Researcher: What surface of the target does the binder cover?

Modeller: A largely hydrophobic patch where a helix lies beside strands, on a Holliday junction resolvase from Lacticaseibacillus, possibly just one domain of it. All structures and effects on binding here are computed by structure prediction, not measured.

Researcher: The target sequence is: MTQYAQRAFTGEPLEGPIDFRLKIYRPIQKAGSKALKAKKVSGEILPTVKPDLDNVYKAVSDALTGIVYVDDNQVTDLLVIKRYSDNPRVEVEIKGLE

The starting binder, a nanobody, is: QVQLQESGGGLVQAGGSLRLSCAASGNISPNQTFGWYRQAPGKEREFVAAIVLQELTLYADSVKGRFTISRDNAKNTVYLQMNSLKPEDTAVYYCASKGRKYWGQGTQVTVSS

Co-folded model of the target and the binder:
Amino acid sequence: MTQYAQRAFTGEPLEGPIDFRLKIYRPIQKAGSKALKAKKVSGEILPTVKPDLDNVYKAVSDALTGIVYVDDNQVTDLLVIKRYSDNPRVEVEIKGLE
Amino acid sequence: QVQLQESGGGLVQAGGSLRLSCAASGNISPNQTFGWYRQAPGKEREFVAAIVLQELTLYADSVKGRFTISRDNAKNTVYLQMNSLKPEDTAVYYCASKGRKYWGQGTQVTVSS
């Protein structure tokens, strides 16, 4: 979710420490039993497949540097997670901590 | 080195659609991040959409549900499908790669009411 990116659309990147949260929702594979797919939906089974979390974080943070915040060294709090979902997507939430 | 060229801008009525194209050439890798950014007169450049690792997409909240970024690796081209356009979408739209290291020249989109 790019909530802070929209608030910063008035042109000034955030300066100061930020909390960066990245959630990666992977598609549930078509193969497998209904029981297996239900466990993926519920989060009982977690994705251990590509992409690697650090690669996604680097790509996303690079795309937002100089727009939402000045430098990625401002990130003092970082959460990056990967989950299965019926609604595959990437969510980003960036929040100023001051 | 990466070269980027945008096309597909123009004048459109509110509620209409446009598809922007960004042709990429040079040292293009499958894992490069491509993004669309826009700048209205007198405003700072803002993030619109990105495609990460060929398949993962990210959108600014202001365009979610209306805009779709996609990539055709065979053509080395990134697209921005813009639907339900509003006058507030009027801007020069820029394509960028590698986290904004390389930029295109921009293409004007004007949405009339």
């Amino acid at each position: 979710m790019t909530q802070y990116a929209q608030r910063a659309f008035t042109g000034e990147p955030l300066e100061g420490p930020i909390d960066f949260r990245l959630k990666i929702y992977r598609p549930i594979q078509k193969a497998g039993s209904k029981a297996l797919k239900a466990k993926k939906v519920s989060g009982e089974i977690l994705p251990t497949v590509k992409p690697d979390l650090d690669n996604v974080y680097k790509a996303v943070s690079d795309a937002l540097t100089g727009i939402v915040y000045v430098d990625d060294n401002q990130v003092t709090d970082l959460l990056v997670i990967k989950r299965y979902s019926d609604n595959p997507r990437v969510e980003v939430e960036i929040k100023g901590l001051e | 080195q990466v070269q980027l060229q945008e096309s597909g801008g123009g004048l459109v009525q509110a509620g209409g659609s446009l598809r922007l194209s960004c042709a990429a050439s040079g040292n293009i890798s499958p894992n490069q991040t491509f993004g669309w950014y826009r700048q209205a007169p007198g405003k700072e450049r803002e993030f619109v959409a990105a495609i990460v690792l060929q398949e993962l997409t990210l959108y600014a909240d202001s365009v979610k549900g209306r805009f779709t970024i996609s990539r055709d690796n065979a053509k080395n081209t990134v697209y921005l499908q813009m639907n339900s356009l509003k006058p507030e979408d009027t801007a020069v739209y820029y394509c960028a790669s590698k986290g904004r290291k390389y930029w295109g020249q921009g293409t004007q989109v004007t949405v009339s009411s």

Numbering is sequential along each chain. Each mutant is compared with the reference, the best design so far.

Take Val52Tyr, Leu56Glu and Leu58Gly in CDR2. Val52 touches target Ala59, Leu56 target Val56 and Val90, and Leu58 target Thr2, Leu64 and Val92. Is affinity expected to increase?

Modeller: No, a large decrease is expected, with no reliable pose. A charge and a glycine replacing two leucines probably strip away hydrophobic contact.

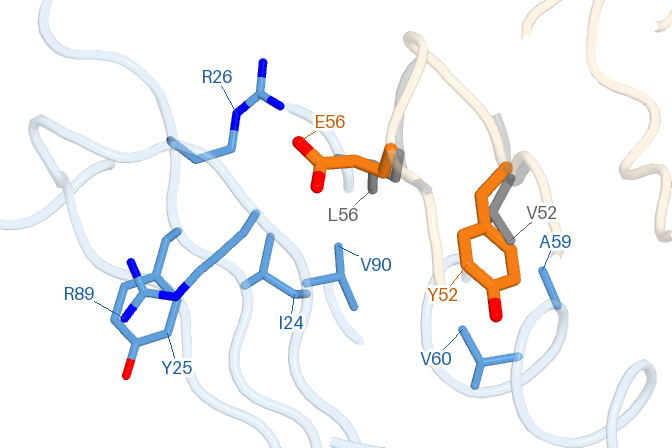
Leu56Glu and Val52Tyr on the reference pose near target Arg26, Ala59 and Val90, with old side chains gray, new ones orange and target residues blue. Throughout, dashed lines are the polar contacts of just the one model drawn; a bond that most other predictions lack is treated as absent in the text.

Researcher: Does Leu58Ile alone, at the contact with target Thr2, Leu64 and Val92, improve predicted binding?

Modeller: No, it makes predicted binding worse, and the placement is uncertain. Isoleucine is equally hydrophobic but branches nearer the backbone, so shape seems to matter.

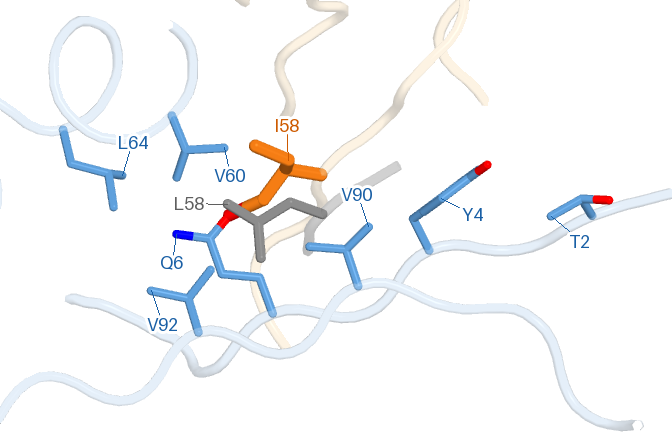
Leu58Ile with target Thr2, Leu64 and Val92.

Researcher: Val52 and Leu56 touch target Ala59, Val56 and Val90, while CDR3's Gly99 grazes target Asp62 and Ala63. With Val52Ile, Leu56Lys and Gly99Met, should we expect improvement?

Modeller: No, expect a steep decline. No dependable pose emerges. Lysine's charge against two valines is one plausible cause.

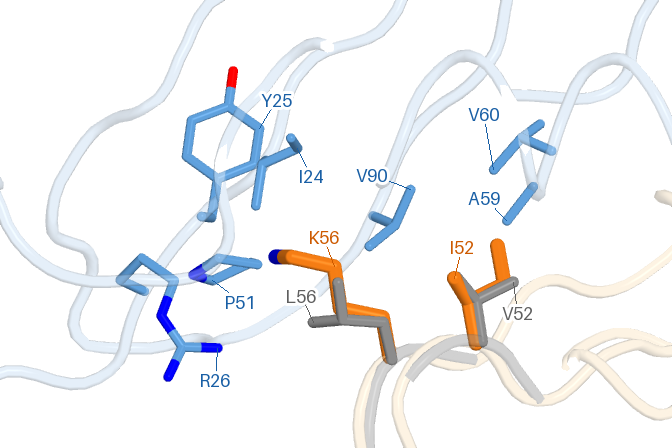
Leu56Lys and Val52Ile on the reference pose near target Arg26, Ala59 and Val90.

Researcher: Are Leu56Tyr and Leu58Asn, replacing the leucines on target Val56, Val90, Leu64 and Val92, expected to increase affinity?

Modeller: No, a large drop is expected, and the binder has no settled position. Tyrosine may be too bulky, or asparagine too polar.

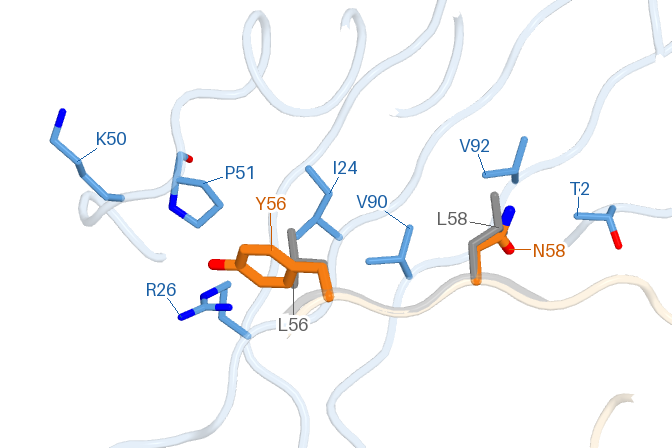
Leu58Asn and Leu56Tyr on the reference pose near target Ile24, Val90 and Val92.

Researcher: Do Val52His and Leu56Arg, where the binder meets target Ala59, Val56 and Val90, improve predicted binding?

Modeller: No, it comes out far worse, without a trustworthy pose. Both bring polar groups to a nonpolar surface, which probably offers little in exchange for the water they lose.

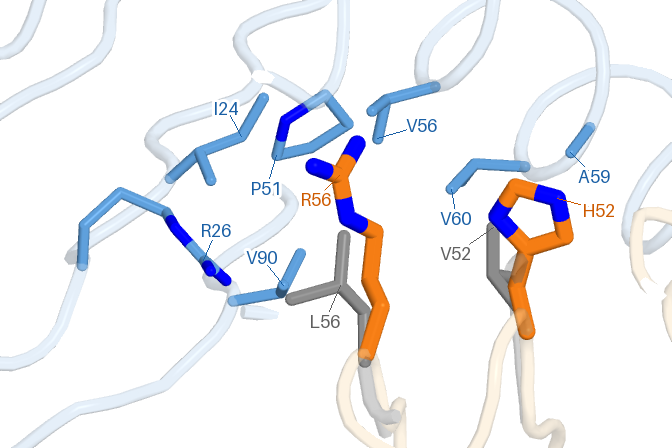
Leu56Arg and Val52His on the reference pose near target Val56, Ala59 and Val90.

Researcher: Leu56Ile, Leu58Asn and Gly99Phe change both leucines on the hydrophobic patch and the glycine beside target Asp62. Should we expect a better binder?

Modeller: No, expect a much poorer one, with its placement unresolved. Losing Leu58 is a likely contributor, though the three effects can't be separated.

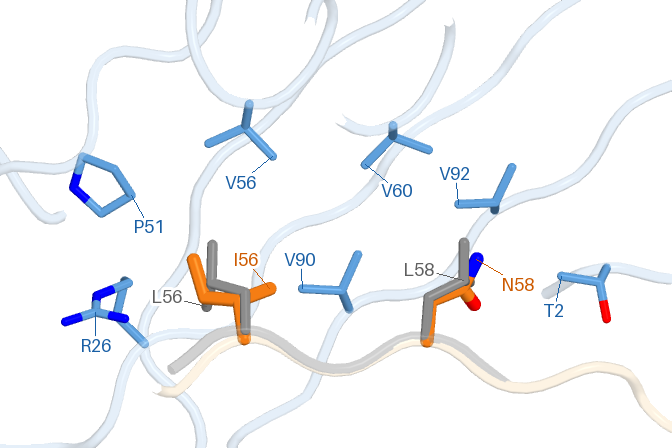
Leu58Asn and Leu56Ile on the reference pose near target Val56, Val90 and Val92.

Researcher: In CDR2, Ala50 brushes target Ala63, Glu55 forms a salt bridge with target Arg26, and Leu58 rests on target Leu64 and Val92. Are Ala50Arg, Glu55Tyr and Leu58Arg expected to raise affinity?

Modeller: No, a sharp fall is expected, and no convincing complex forms. The mutant gives up the salt bridge and may crowd the patch with two long, charged side chains.

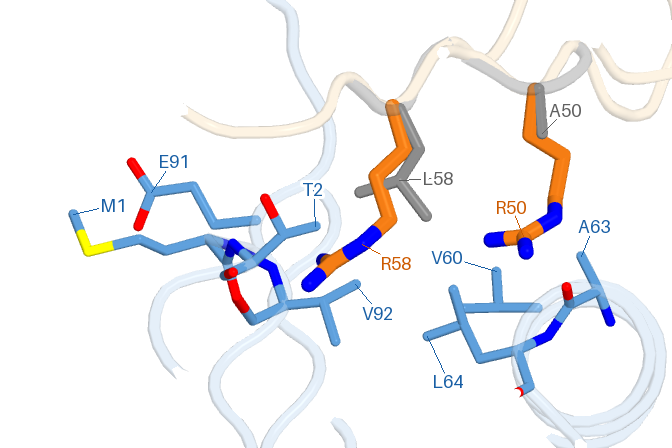
Leu58Arg and Ala50Arg on the reference pose near target Ala63, Leu64 and Val92.

Researcher: Do Val52Ile, against target Ala59, and Leu58Tyr, against target Thr2, Leu64 and Val92, improve predicted binding?

Modeller: No, they make it far worse, leaving the pose uncertain. Possibly a rigid ring fits poorly in leucine's place.

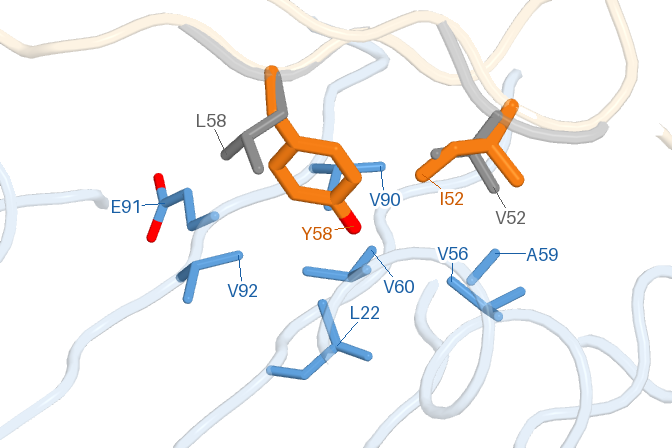
Leu58Tyr and Val52Ile on the reference pose near target Ala59, Val90 and Val92.

Researcher: Gly99 scarcely reaches target Asp62 and Ala63. If we introduce Gly99Lys alone, should we expect improvement?

Modeller: Yes, improvement is expected, and this becomes the reference. Lys99 lies against target Asp62, and framework Glu44 gains contact with target Glu12. Lysine probably helps by adding reach and positive charge beside an acidic residue.

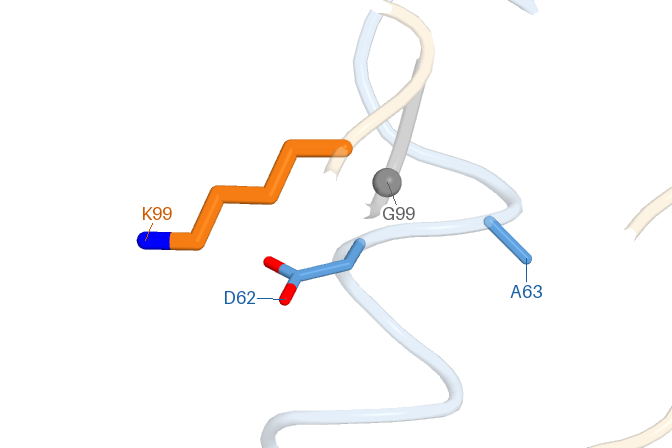
Gly99Lys with target Asp62 and Ala63.

Researcher: CDR2's Leu53 now touches target Asn55, Val56 and Ala59. CDR3's Arg100 hydrogen-bonds to the backbone of target Asp62 and Thr65 and touches target Ile67. Are Leu53Glu and Arg100Gln expected to increase affinity?

Modeller: No, a large decrease is expected, with no credible pose. Losing leucine's grip on the helix could explain it, but neither mutation is isolated.

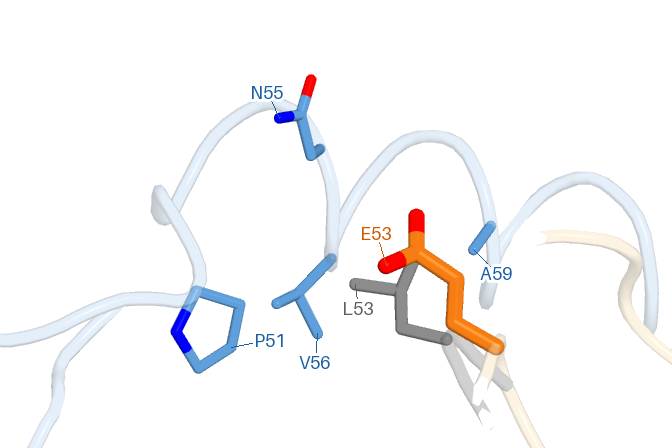
Leu53Glu on the reference pose near target Asn55, Val56 and Ala59.

Researcher: Leu56 touches target Val56 and Val90, and Leu58 now touches target Val60, Leu64, Val90 and Val92. Do Leu56Tyr and Leu58Val improve predicted binding?

Modeller: No, it is far worse, and the binder can't be placed with confidence. Valine may fall short where leucine reaches, and tyrosine may not fit.

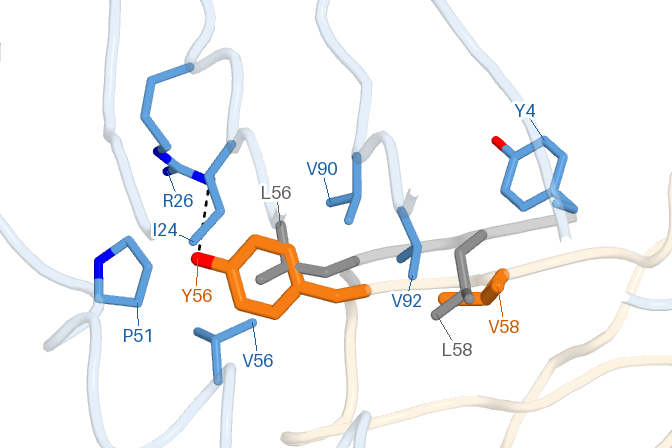
Leu56Tyr and Leu58Val with target Val56, Val90 and Val92.

Researcher: In CDR2, Gln54 has no steady contact and Tyr59 just brushes target Gln3. Arg100 holds the backbone of target Asp62 and Thr65. With Gln54Ala, Tyr59Phe and Arg100Gln, should we expect improvement?

Modeller: Yes, a gain is expected, and all three enter the reference. Gln100 keeps those hydrogen bonds and touches target Ala63, while Ala54 and Phe59 make no lasting contact. Lys99 gains target Thr65 and a salt bridge with target Asp72, and binder Trp103 meets target Ile67. CDR3 may sit better, though no single mutation can take the credit.

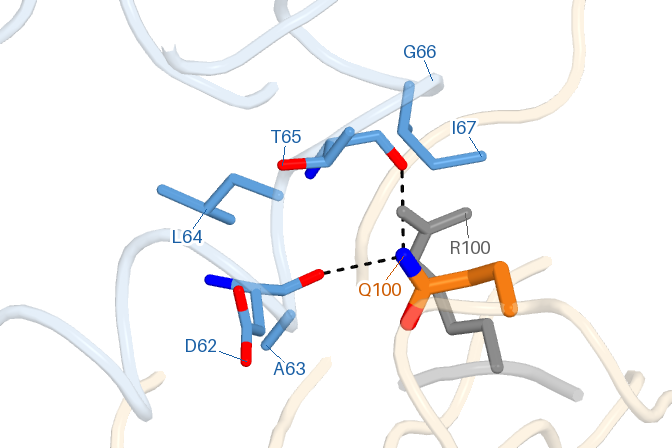
Arg100Gln with target Asp62, Ala63, Thr65 and Ile67.

Researcher: Lys99 contacts target Asp62, Thr65 and Asp72, close to the like charge of target Lys58. Gln100 bonds to the target backbone. Are Lys99Gly and Gln100Gly expected to increase affinity?

Modeller: No, a decrease is expected. Gly99 only skims target Asp62 and Ala63, and Gly100 has no steady contact. The lost interactions apparently outweigh any relief of repulsion.

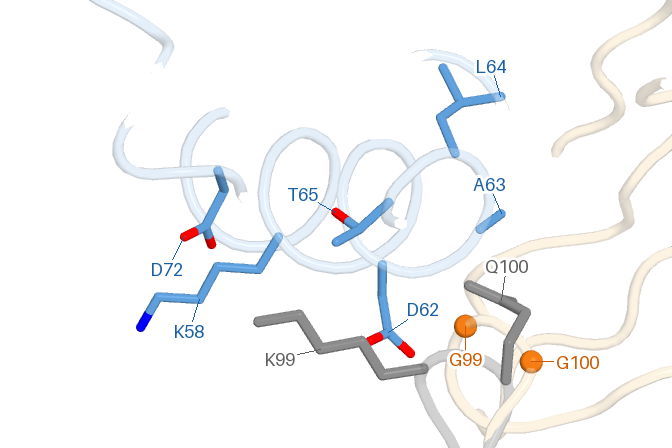
Lys99Gly and Gln100Gly with target Asp62, Thr65 and Asp72.

Researcher: Leu56 and Leu58 cover target Val56, Val90 and Val92, and Lys99 pairs with target Asp72. Do Leu56Tyr, Leu58Asp and Lys99Arg improve predicted binding?

Modeller: No, they make it much worse, with no reliable pose. Arginine preserves the charge, so the leucine replacements are likelier causes, particularly an aspartate facing valines.

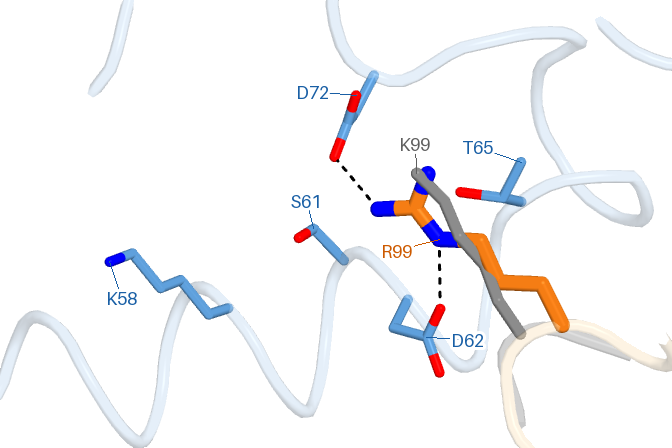
Lys99Arg with target Lys58, Asp62 and Asp72.

Researcher: If we introduce Leu53Glu alone, replacing the leucine on target Asn55, Val56 and Ala59, should we expect improvement?

Modeller: No, expect a large decline. Glu53 merely grazes target Asn55, the binder shifts, and its Glu44 loses target Glu12. In this reference, Leu53 seems to supply needed hydrophobic contact with the helix.

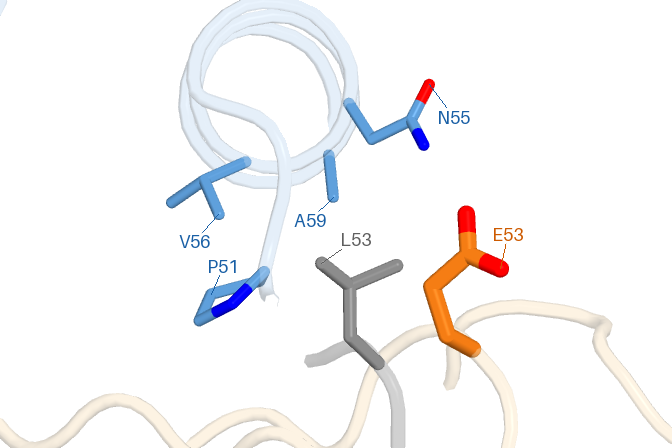
Leu53Glu with target Asn55, Val56 and Ala59.

Researcher: Now combine Val52Phe with Leu53Glu. Val52 touches target Ala59, and Leu53 target Asn55, Val56 and Ala59. Is affinity expected to increase?

Modeller: Yes, an increase is expected, and the pair joins the reference. Phe52 spans target Ala59, Val60 and Ala63. Glu53 and Ala54 meet target Pro51, and Leu56 adds target Pro88 and Arg89. Lys99 loses target Thr65 and Asp72, and Gln100 its packing against target Ala63.

Only Phe52 separates this mutant from the previous one, so its ring probably replaces the helix contact that Leu53 provided. Whether Glu53 itself helps is unknown.

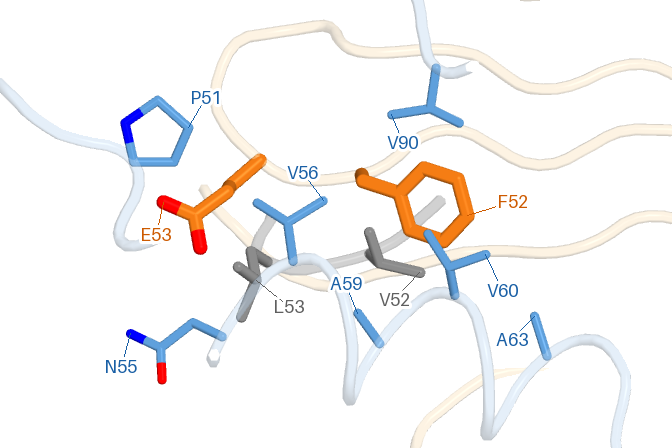
Leu53Glu and Val52Phe with target Pro51, Ala59, Val60 and Ala63.

Researcher: CDR1's Thr33 brushes target Ala59. Leu56 touches target Val56, Pro88, Arg89 and Val90, and Leu58 target Leu64, Val90 and Val92. Do Thr33Ser, Leu56Val and Leu58Met improve predicted binding?

Modeller: No, they make it far worse. Ser33 still brushes target Ala59, but binder Val56 touches only target Pro51, and Met58 trades target Val92 for Val60. Binder Thr57 loses a backbone hydrogen bond to target Val90, and Glu44 loses target Glu12. The leucines probably hold CDR2 against that strand.

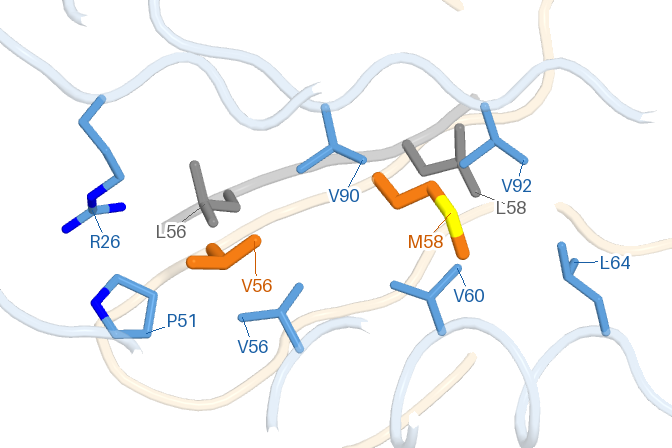
Leu56Val and Leu58Met with target Pro51, Leu64, Val90 and Val92.

Researcher: Which design is best overall?

Modeller: The one carrying Val52Phe, Leu53Glu, Gln54Ala, Tyr59Phe, Gly99Lys and Arg100Gln. It is predicted to bind far better than the start, with a confidently modelled interface.

Its sequence is: QVQLQESGGGLVQAGGSLRLSCAASGNISPNQTFGWYRQAPGKEREFVAAIFEAELTLFADSVKGRFTISRDNAKNTVYLQMNSLKPEDTAVYYCASKKQKYWGQGTQVTVSS

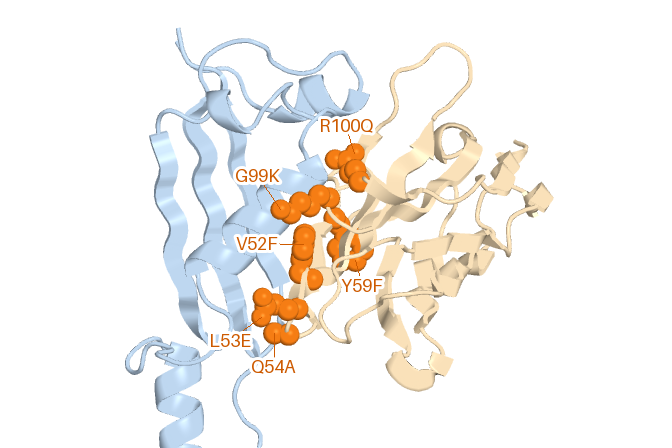
The final complex, with the target pale blue, the binder pale orange and side chains that differ from the start as orange spheres.

Researcher: What does this target want from a binder?

Modeller: The predictions favor a hydrophobic CDR2: Phe52 on the target helix, and Leu56 and Leu58 around target Val90, with Thr57 bonding to that strand's backbone. In CDR3 they favor Lys99 beside target Asp62 and a hydrogen-bond donor such as Gln100 for the nearby backbone. Framework Tyr37 and Phe47, never varied, contact target Ala63, Ile67 and Leu64.

They argue against glycines at binder positions 99 and 100, Glu53 without Phe52, and replacing either leucine. Every mutant changing Leu56 or Leu58 is predicted to bind worse, even with similar side chains, although only Leu58Ile appears alone.